The starting design was an 87-residue minibinder that sat edge to edge with a sheet in its target, a DUF600 domain-containing protein from Acinetobacter. All the structures and binding effects described here were computed; none was measured.

The target sequence: MNNLVEKQTEILNSLLQIMDSSVNGEYQSLQCTFDYYRAEDDNSVSIGEKFFYKKDDELKSEFLIYKNKAVPELVKELHTVMENHTGGNWKEFTLTLDENGKAHTKFIYE

The starting binder: MKLKPGEVLIVIIALNKEELVEELIKVLSGFMSPKAVEYLKKKLLETFEEEKENYGDKGYLVIKIEIVDGIAEANIAAKTEEEELLQ

Backbone model:
């Protein structure tokens, strides 16, 4: 149990740092939706990212900037850790850093 | 178009030209399994629907796809002509 929470926190913090560093300058909030899909025919993994930040009360869409496949590896690791401990297979999760500096997650299992 | 392992494909599709997703899917069918391509097509069409609400007919999607070691990554951003001119 402690390993799951610690590992999830480590991965989510790494993703938040990438989100923060992908914005030049100040922002009001960050939000990224990550998706995960394992293709049953060849066991390949499909990972997607849709990143938004809010600045001057406007929502802006942007790419995450990172090195060495960090985001796909972190998303895959998070999915593996959660599946191993819960048996769940989420399809998407949204990671938000709100205007008060608080992080939120929402997982969608479809 | 041919992708080598580790190469990035970048495609730009106007939000009012959603039918062009099929052409991208035809290209990717040579590099991804049928199930993986079907999933990506569904995700792209859903994204078009979402971003049309935000940007209407003035926007476009920039879609970055990279396929390495059995992982297909799609990084998607929505842009407008106004943002392009200001940059």
């Amino acid at each position: 149990m402690n390993n799951l929470v610690e590992k999830q926190t480590e991965i989510l913090n790494s993703l938040l740092q990438i989100m923060d560093s992908s914005v030049n300058g100040e922002y009001q909030s960050l939000q990224c939706t990550f998706d995960y899909y394992r293709a049953e025919d060849d066991n390949s993994v499909s990972i997607g990212e849709k990143f938004f930040y809010k600045k001057d009360d406007e929502l802006k869409s942007e790419f995450l900037i990172y090195k060495n496949k960090a985001v796909p590896e972190l998303v895959k690791e998070l999915h593996t850790v959660m599946e191993n401990h819960t048996g769940g297979n989420w399809k998407e999760f949204t990671l938000t850093l709100d205007e008060n500096g608080k992080a939120h997650t929402k997982f969608i299992y479809e | 178009m041919k992708l080598k392992p580790g190469e990035v494909l970048i495609v730009i599709i106007a939000l009012n030209k959603e039918e062009l997703v099929e052409e991208l899917i035809k290209v990717l069918s040579g590099f991804m399994s049928p199930k993986a391509v079907e999933y990506l097509k569904k995700k792209l069409l859903e994204t078009f629907e979402e971003e049309k609400e935000n940007y209407g007919d003035k926007g476009y999607l920039v879609i970055k796809i990279e396929i390495v070691d059995g992982i297909a990554e799609a990084n998607i951003a929505a842009k407008t002509e106004e943002e392009e001119l200001l940059q």

The binder's third strand paired its backbone, through Ala72, Ala74 and Ile76, with the target's Val45, Ile47 and Glu49. Side chains from its second and third strands gathered around target Phe63. Its second helix lay across the target's sheet, where binder Tyr39 and Lys43 met target Asp35. This design was the first template, and each step applied mutations to the best design so far.

The first step, E66K in the second strand, left predicted affinity about the same. Binder Glu66 had formed a salt bridge with target Lys69, whereas the new lysine only grazed target Asn68. Binder Asp69 took over the bridge and Val68 settled against the same target lysine, which may have compensated. The template stayed as it was.

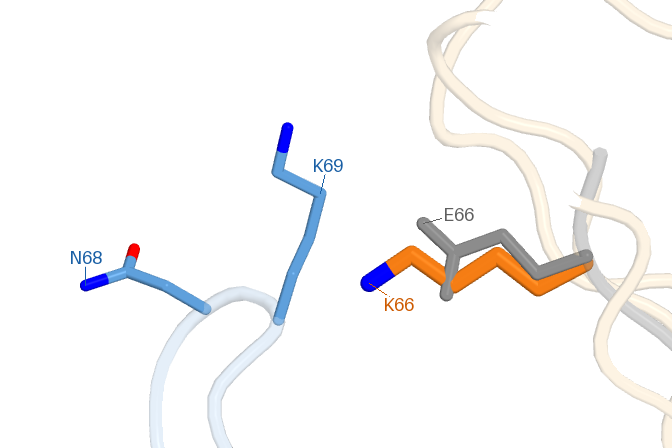
E66K beside target Asn68 and Lys69, with the old side chain in gray, the new one in orange and target residues in blue. In every panel, a dashed line is a polar contact in that particular model; the text counts only contacts that most of the models share.

With A74V, in the third strand, predicted affinity increased. Alanine had made backbone hydrogen bonds to target Ile47 and Glu49. Valine kept only the former, while binder Asn75 gained a bond to the Glu49 backbone. That exchange hardly explains the gain, but valine favors strand geometry and may have steadied the pairing edge. This variant became the template.

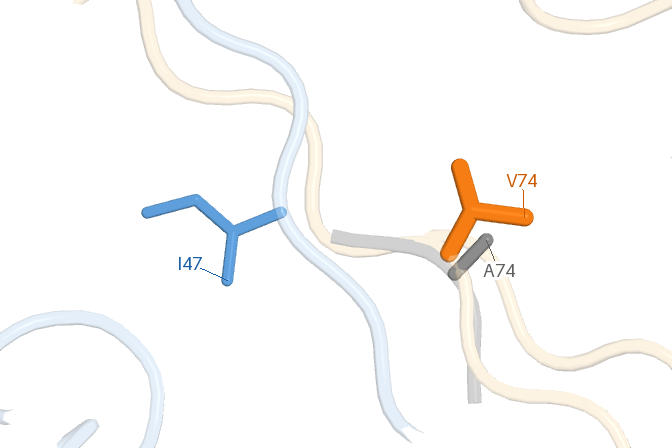
A74V with target Ile47.

Next came M32I in a loop, with N75R and K79L in the third strand, and predicted affinity decreased. Arg75 formed a salt bridge with target Glu49 but gave up asparagine's bond to that residue's backbone. Leu79 lost lysine's links to target Ser61 and Glu62, and Ile32 lost a faint touch on target Ser46. The new bridge apparently could not offset the other changes.

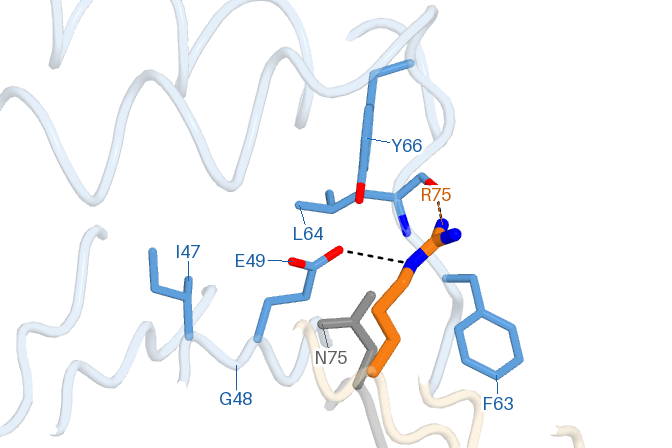
N75R among target Glu49, Phe63, Leu64 and Tyr66.

Pairing A77Y with K79S, farther along the third strand, decreased predicted affinity sharply. Tyr77 kept alanine's contacts with target Glu62 and Phe63 and reached Ser61, but Ser79 made no lasting contact, and binder Ala78 lost its backbone bond to target Ser61. The bulky ring may have pushed this end of the strand away just as the lysine tether was removed.

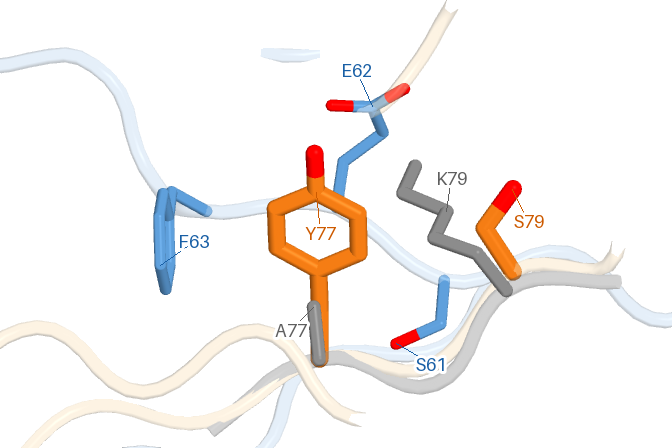
A77Y and K79S beside target Ser61, Glu62 and Phe63.

K35M in the second helix and E73P in the third strand together decreased predicted affinity. Met35 retained the backbone bond to target Asp41. Pro73 lost glutamate's hydrogen bond to target Tyr66 and its contact with target Pro72, and binder Asn75 let go of the target's Glu49 backbone. Proline fits strands poorly, making it a plausible culprit, though it was not tested alone.

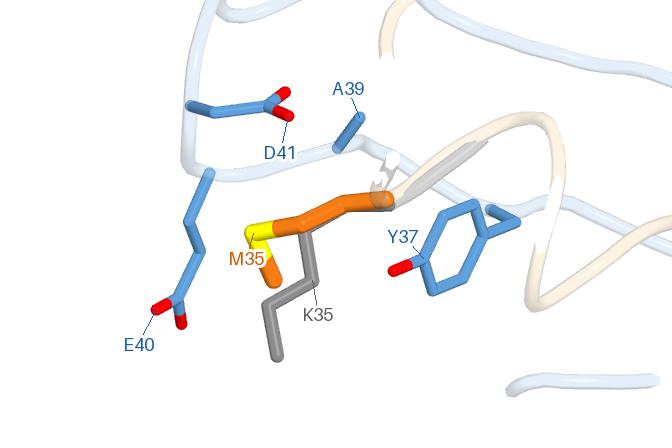
K35M near target Ala39, Glu40 and Asp41.

The single mutation N75Y brought a decrease in predicted affinity. Tyrosine still lay against target Glu49 and Phe63, but it hydrogen-bonded to target Tyr66 in place of the Glu49 backbone. Farther off, binder Gly70 lost its backbone pairing with target Val45. The short amide seemed better suited to holding the strands close.

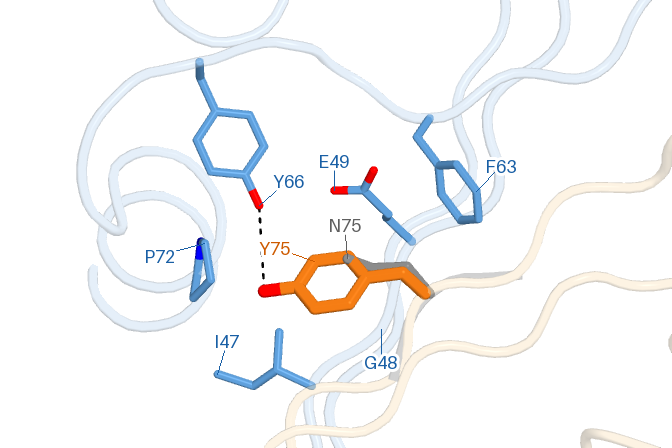
N75Y with target Glu49, Phe63 and Tyr66.

When N75D was combined with A77G, predicted affinity decreased steeply. The complex could not be modelled reliably, so there were no new contacts to interpret. In the template's arrangement, Asp75 would put a negative charge beside target Glu49, while Gly77 would remove the methyl group near target Phe63 and make the strand more flexible.

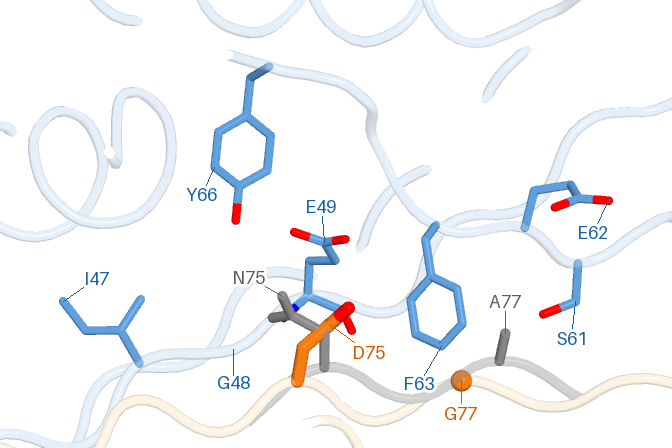
N75D and A77G, laid onto the template's pose, near target Glu49, Glu62 and Phe63.

The eighth step combined Y39I, K79Y and E83Y, and produced a large decrease in predicted affinity. Again the binder's placement was uncertain. Its Tyr39 had hydrogen-bonded to target Asp35 and rested on Tyr37 and Ser46, a combination isoleucine cannot supply. The bridge from binder Lys79 to target Glu62 was also forfeited, whereas Glu83, in the binder's third helix, had no stable contact to lose.

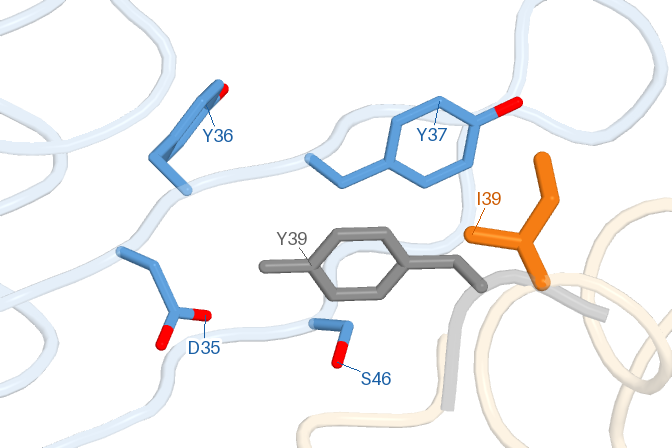
Y39I with target Asp35, Tyr37 and Ser46.

K35M, A72Y and K79S together left predicted affinity essentially unchanged, and the template was kept. Met35 and Tyr72 preserved their predecessors' backbone bonds, and the tyrosine added contact with target Ser44. Ser79 lost the links to target Ser61 and Glu62. Losing Lys79 was thus tolerable in this company, which cast suspicion on A77Y in the fourth step.

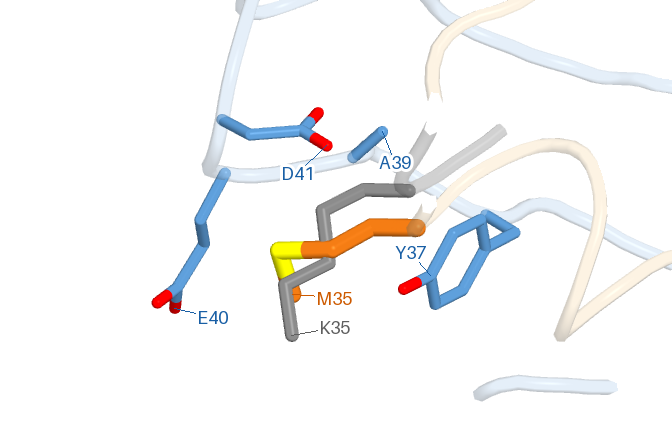
K35M beside target Tyr37, Ala39, Glu40 and Asp41.

I71A, near the start of the third strand, greatly decreased predicted affinity on its own. Isoleucine had only brushed target Val45, Ile47 and Lys76, so its direct contacts gave little warning. Alanine sat against target Ser44 and Val45, while binder Gly70 lost its pairing with Val45 and binder Tyr39 left target Ser46. The larger side chain probably helped position this whole edge.

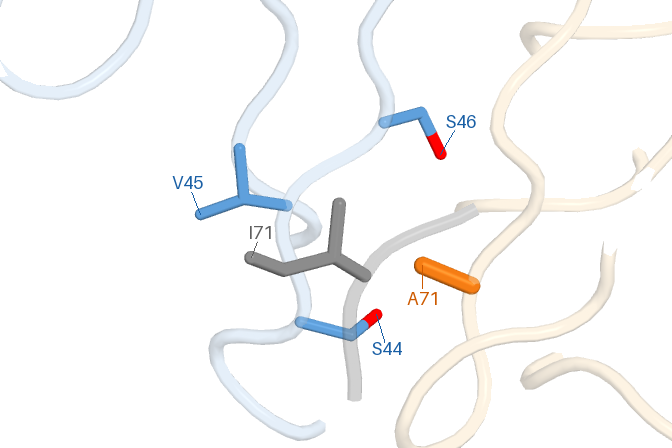
I71A near target Ser44, Val45 and Ser46, with the old binder laid onto the new pose.

After K64E and A72V, predicted affinity held roughly level. In the second strand, Glu64 leaned on target Phe63 as lysine had, suggesting that this contact did not depend on charge. Val72 maintained the pairing with target Val45 and Ile47 and added contact with Ser46. Neither mutation was carried forward.

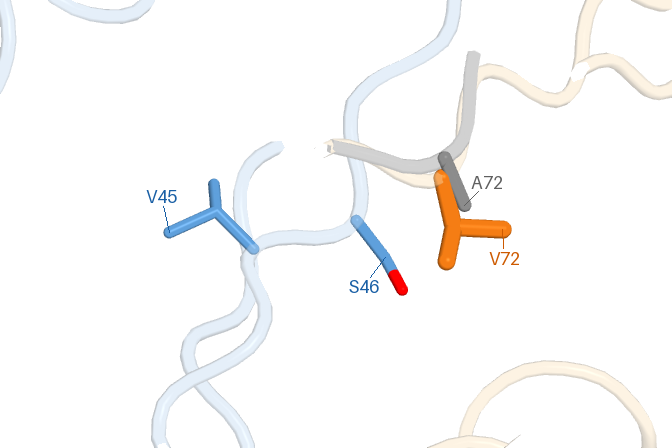
A72V with target Val45 and Ser46.

A36K in the second helix, made alongside A77L, decreased predicted affinity. Where alanine had scarcely reached the target, Lys36 hydrogen-bonded to its Ser44 and the backbone of its Val45, and Leu77 extended to target Ser61. However, binder Ser33, Tyr39 and Gly70 each lost a contact. The larger side chains may have made their new interactions by displacing existing ones.

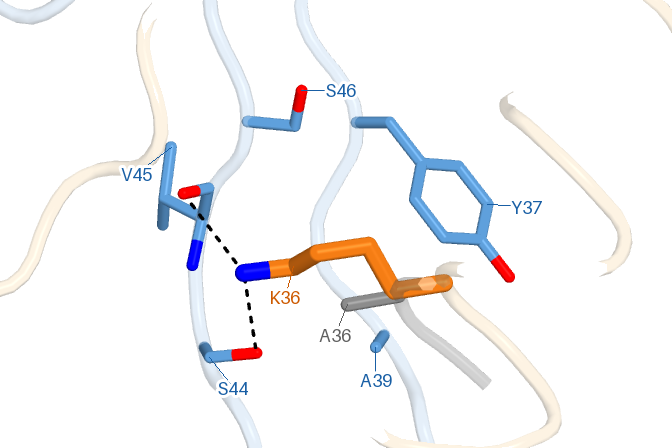
A36K among target Tyr37, Ser44, Val45 and Ser46.

V68I, in the second strand, made no appreciable difference to predicted affinity. Valine had no persistent target contact, and isoleucine only skimmed target Lys69. Binder Lys35 gained a salt bridge with target Glu40 elsewhere, but the extra carbon at the rim seemed to offer little, and the template stood.

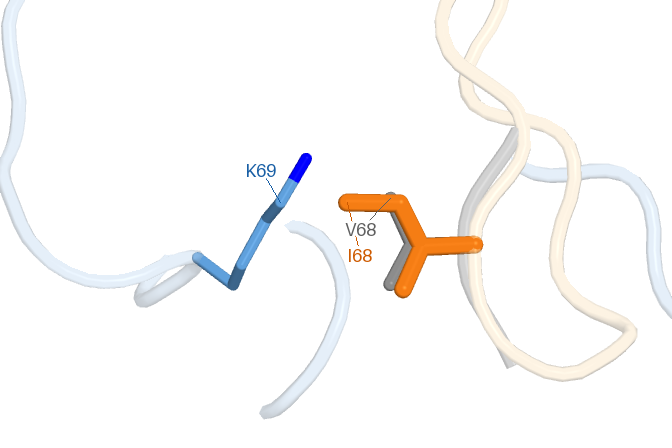
V68I beside target Lys69.

With S33A and K64L, predicted affinity decreased. The binder's loop residue Ser33 had hydrogen-bonded to target Asp41 and rested against Asp42; alanine, lacking the hydroxyl, hardly reached either. Leu64 still met target Phe63. The lost grip on the acidic loop was the likelier cause, although the two mutations were not separated.

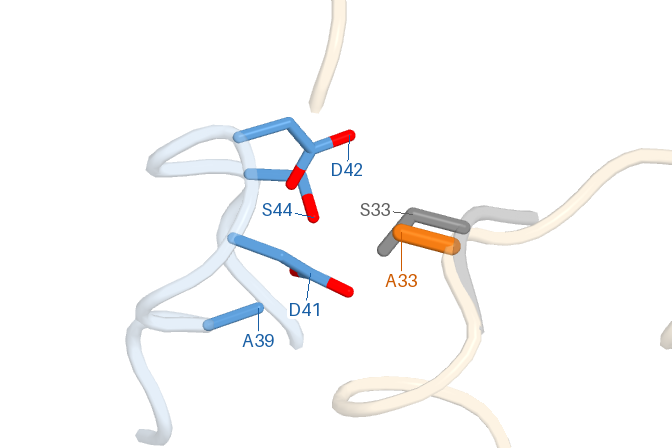
S33A near target Asp41 and Asp42.

Two mutations in the second helix, Y39L and K43W, decreased predicted affinity severely, and no dependable binding arrangement emerged. Both original residues had engaged target Asp35, tyrosine by a hydrogen bond and lysine by a salt bridge. Their hydrophobic replacements would presumably have left that carboxylate poorly partnered.

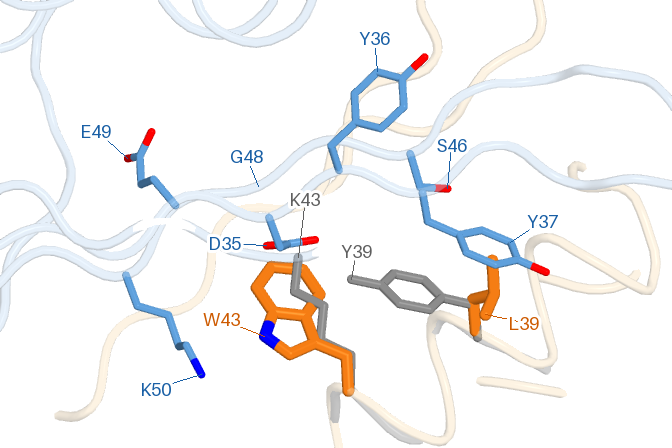
Y39L and K43W, laid onto the template's pose, near target Asp35, Tyr37 and Lys50.

A36Q with A77F gave a decrease in predicted affinity. Gln36 reached farther than alanine to hydrogen-bond with target Ser44 and Ser46, while Phe77 traded contact with target Glu62 for Ser61. Meanwhile binder Gly70 and Ile76 lost their backbone bonds to target Val45 and Glu49. Enlarging these two alanines again appeared to cost strand pairing.

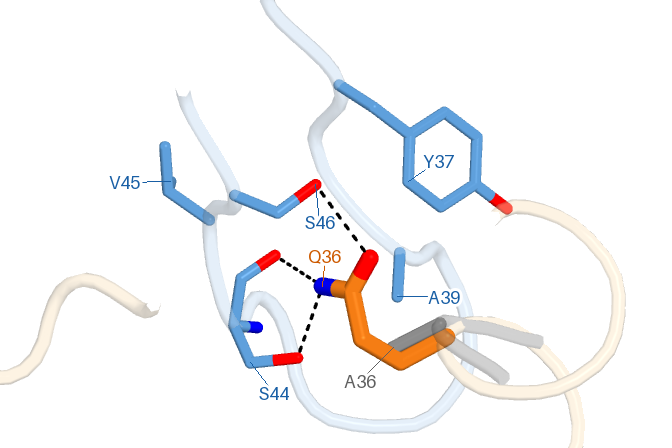
A36Q with target Tyr37, Ala39, Ser44 and Ser46.

The next step joined A72I, E73N and E84L, and predicted affinity increased. Ile72 kept the backbone pairing and added contact with target Ser46. Asn73 stayed against target Pro72 and lost the bond to Tyr66, but it removed a negative charge close to target Glu49. Position 84, in the binder's third helix, had no steady partner before or after. Elsewhere, binder Thr47 gained a hydrogen bond to target Lys50, while binder Gly70 lost its pairing. Reduced repulsion and a strand-favoring isoleucine could both have helped, and all three mutations entered the template.

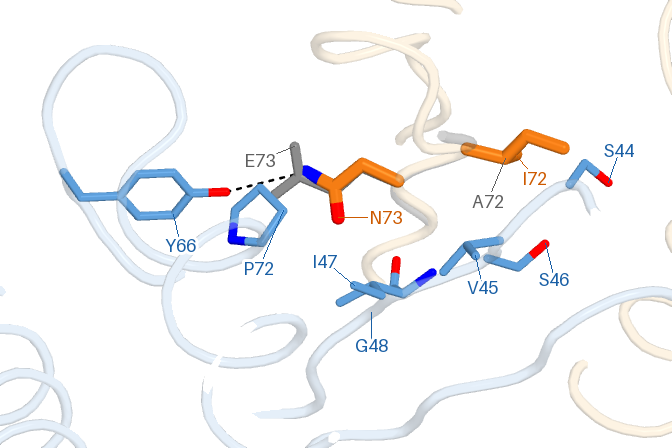
E73N and A72I near target Val45, Ser46, Ile47, Tyr66 and Pro72.

Adding V21I and L40Q to that template increased predicted affinity. In the second helix, Leu40 had made no stable target contact, whereas glutamine hydrogen-bonded to target Ser46. Position 21, in the first helix, remained out of contact. Giving the serine hydroxyl a polar partner was the visible explanation, though Ile21 may have contributed within the binder's fold. Both were carried forward.

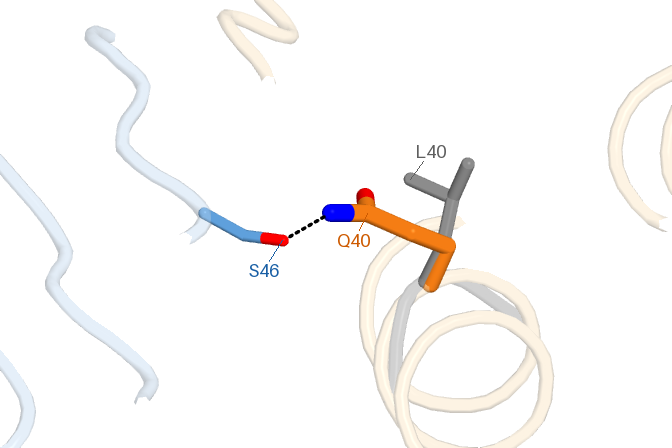
L40Q with target Ser46.

I71Y, I72A and A77F, all in the third strand, decreased predicted affinity by a wide margin. Tyr71 kept isoleucine's contacts with target Val45 and Ile47 but exchanged target Lys76 for Pro72. Binder Ala72 no longer reached target Ser46, and Phe77 spread onto target Ser61. Binder Ile76 also lost its backbone bond to target Glu49, suggesting that the strand sat less well with rings at both ends.

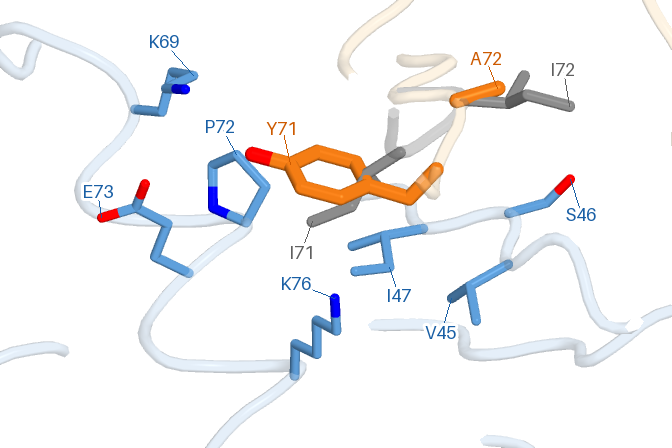
I71Y and I72A among target Val45, Ser46, Ile47, Pro72 and Lys76.

The best design of the series was therefore the template from the eighteenth step, carrying V21I, L40Q, A72I, E73N, A74V and E84L. Its predicted affinity was far higher than the starting design's, and its interface was modelled with confidence.

Its sequence: MKLKPGEVLIVIIALNKEELIEELIKVLSGFMSPKAVEYQKKKLLETFEEEKENYGDKGYLVIKIEIVDGIINVNIAAKTEEELLLQ

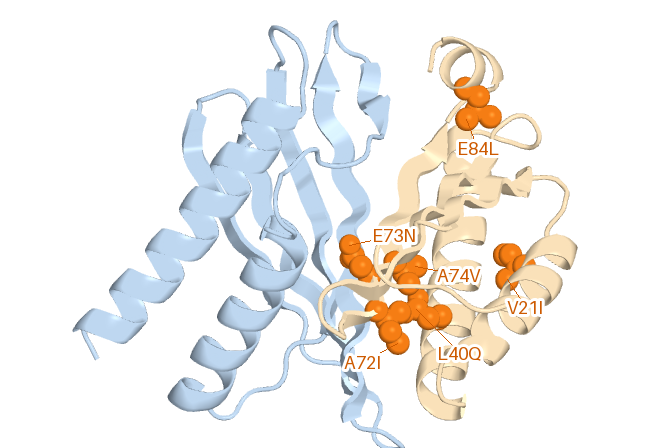
The whole final complex, with the target in pale blue, the binder in pale orange and the side chains that differ from the start as orange spheres.

So what did this target want from a binder? The predictions favored a strand paired with target Val45, Ile47 and Glu49 and rich in branched hydrophobic side chains. The clearest evidence was for binder Ile71 and Val74, each better than alanine in a direct comparison, while position 72 accepted several sizes. Near target Glu49, the preferred design had small, neutral amides at binder positions 73 and 75. Beside target Phe63 it kept alanine at 77, and every variant that replaced it fared worse, though always with other mutations present.

Along the second helix and the loop before it, the predictions favored polar partners for polar target groups: binder Tyr39 and Lys43 for target Asp35, binder Ser33 for target Asp41, and binder Gln40 for target Ser46, all inferred from combined mutations. They argued against shrinking binder Ile71 or putting tyrosine at 75 and, less directly, against proline at 73, charge at 75, added bulk at 36 and 77, and hydrophobic replacements for the partners of target Asp35. New side-chain contacts tended to disappoint when they came at the expense of the paired strands.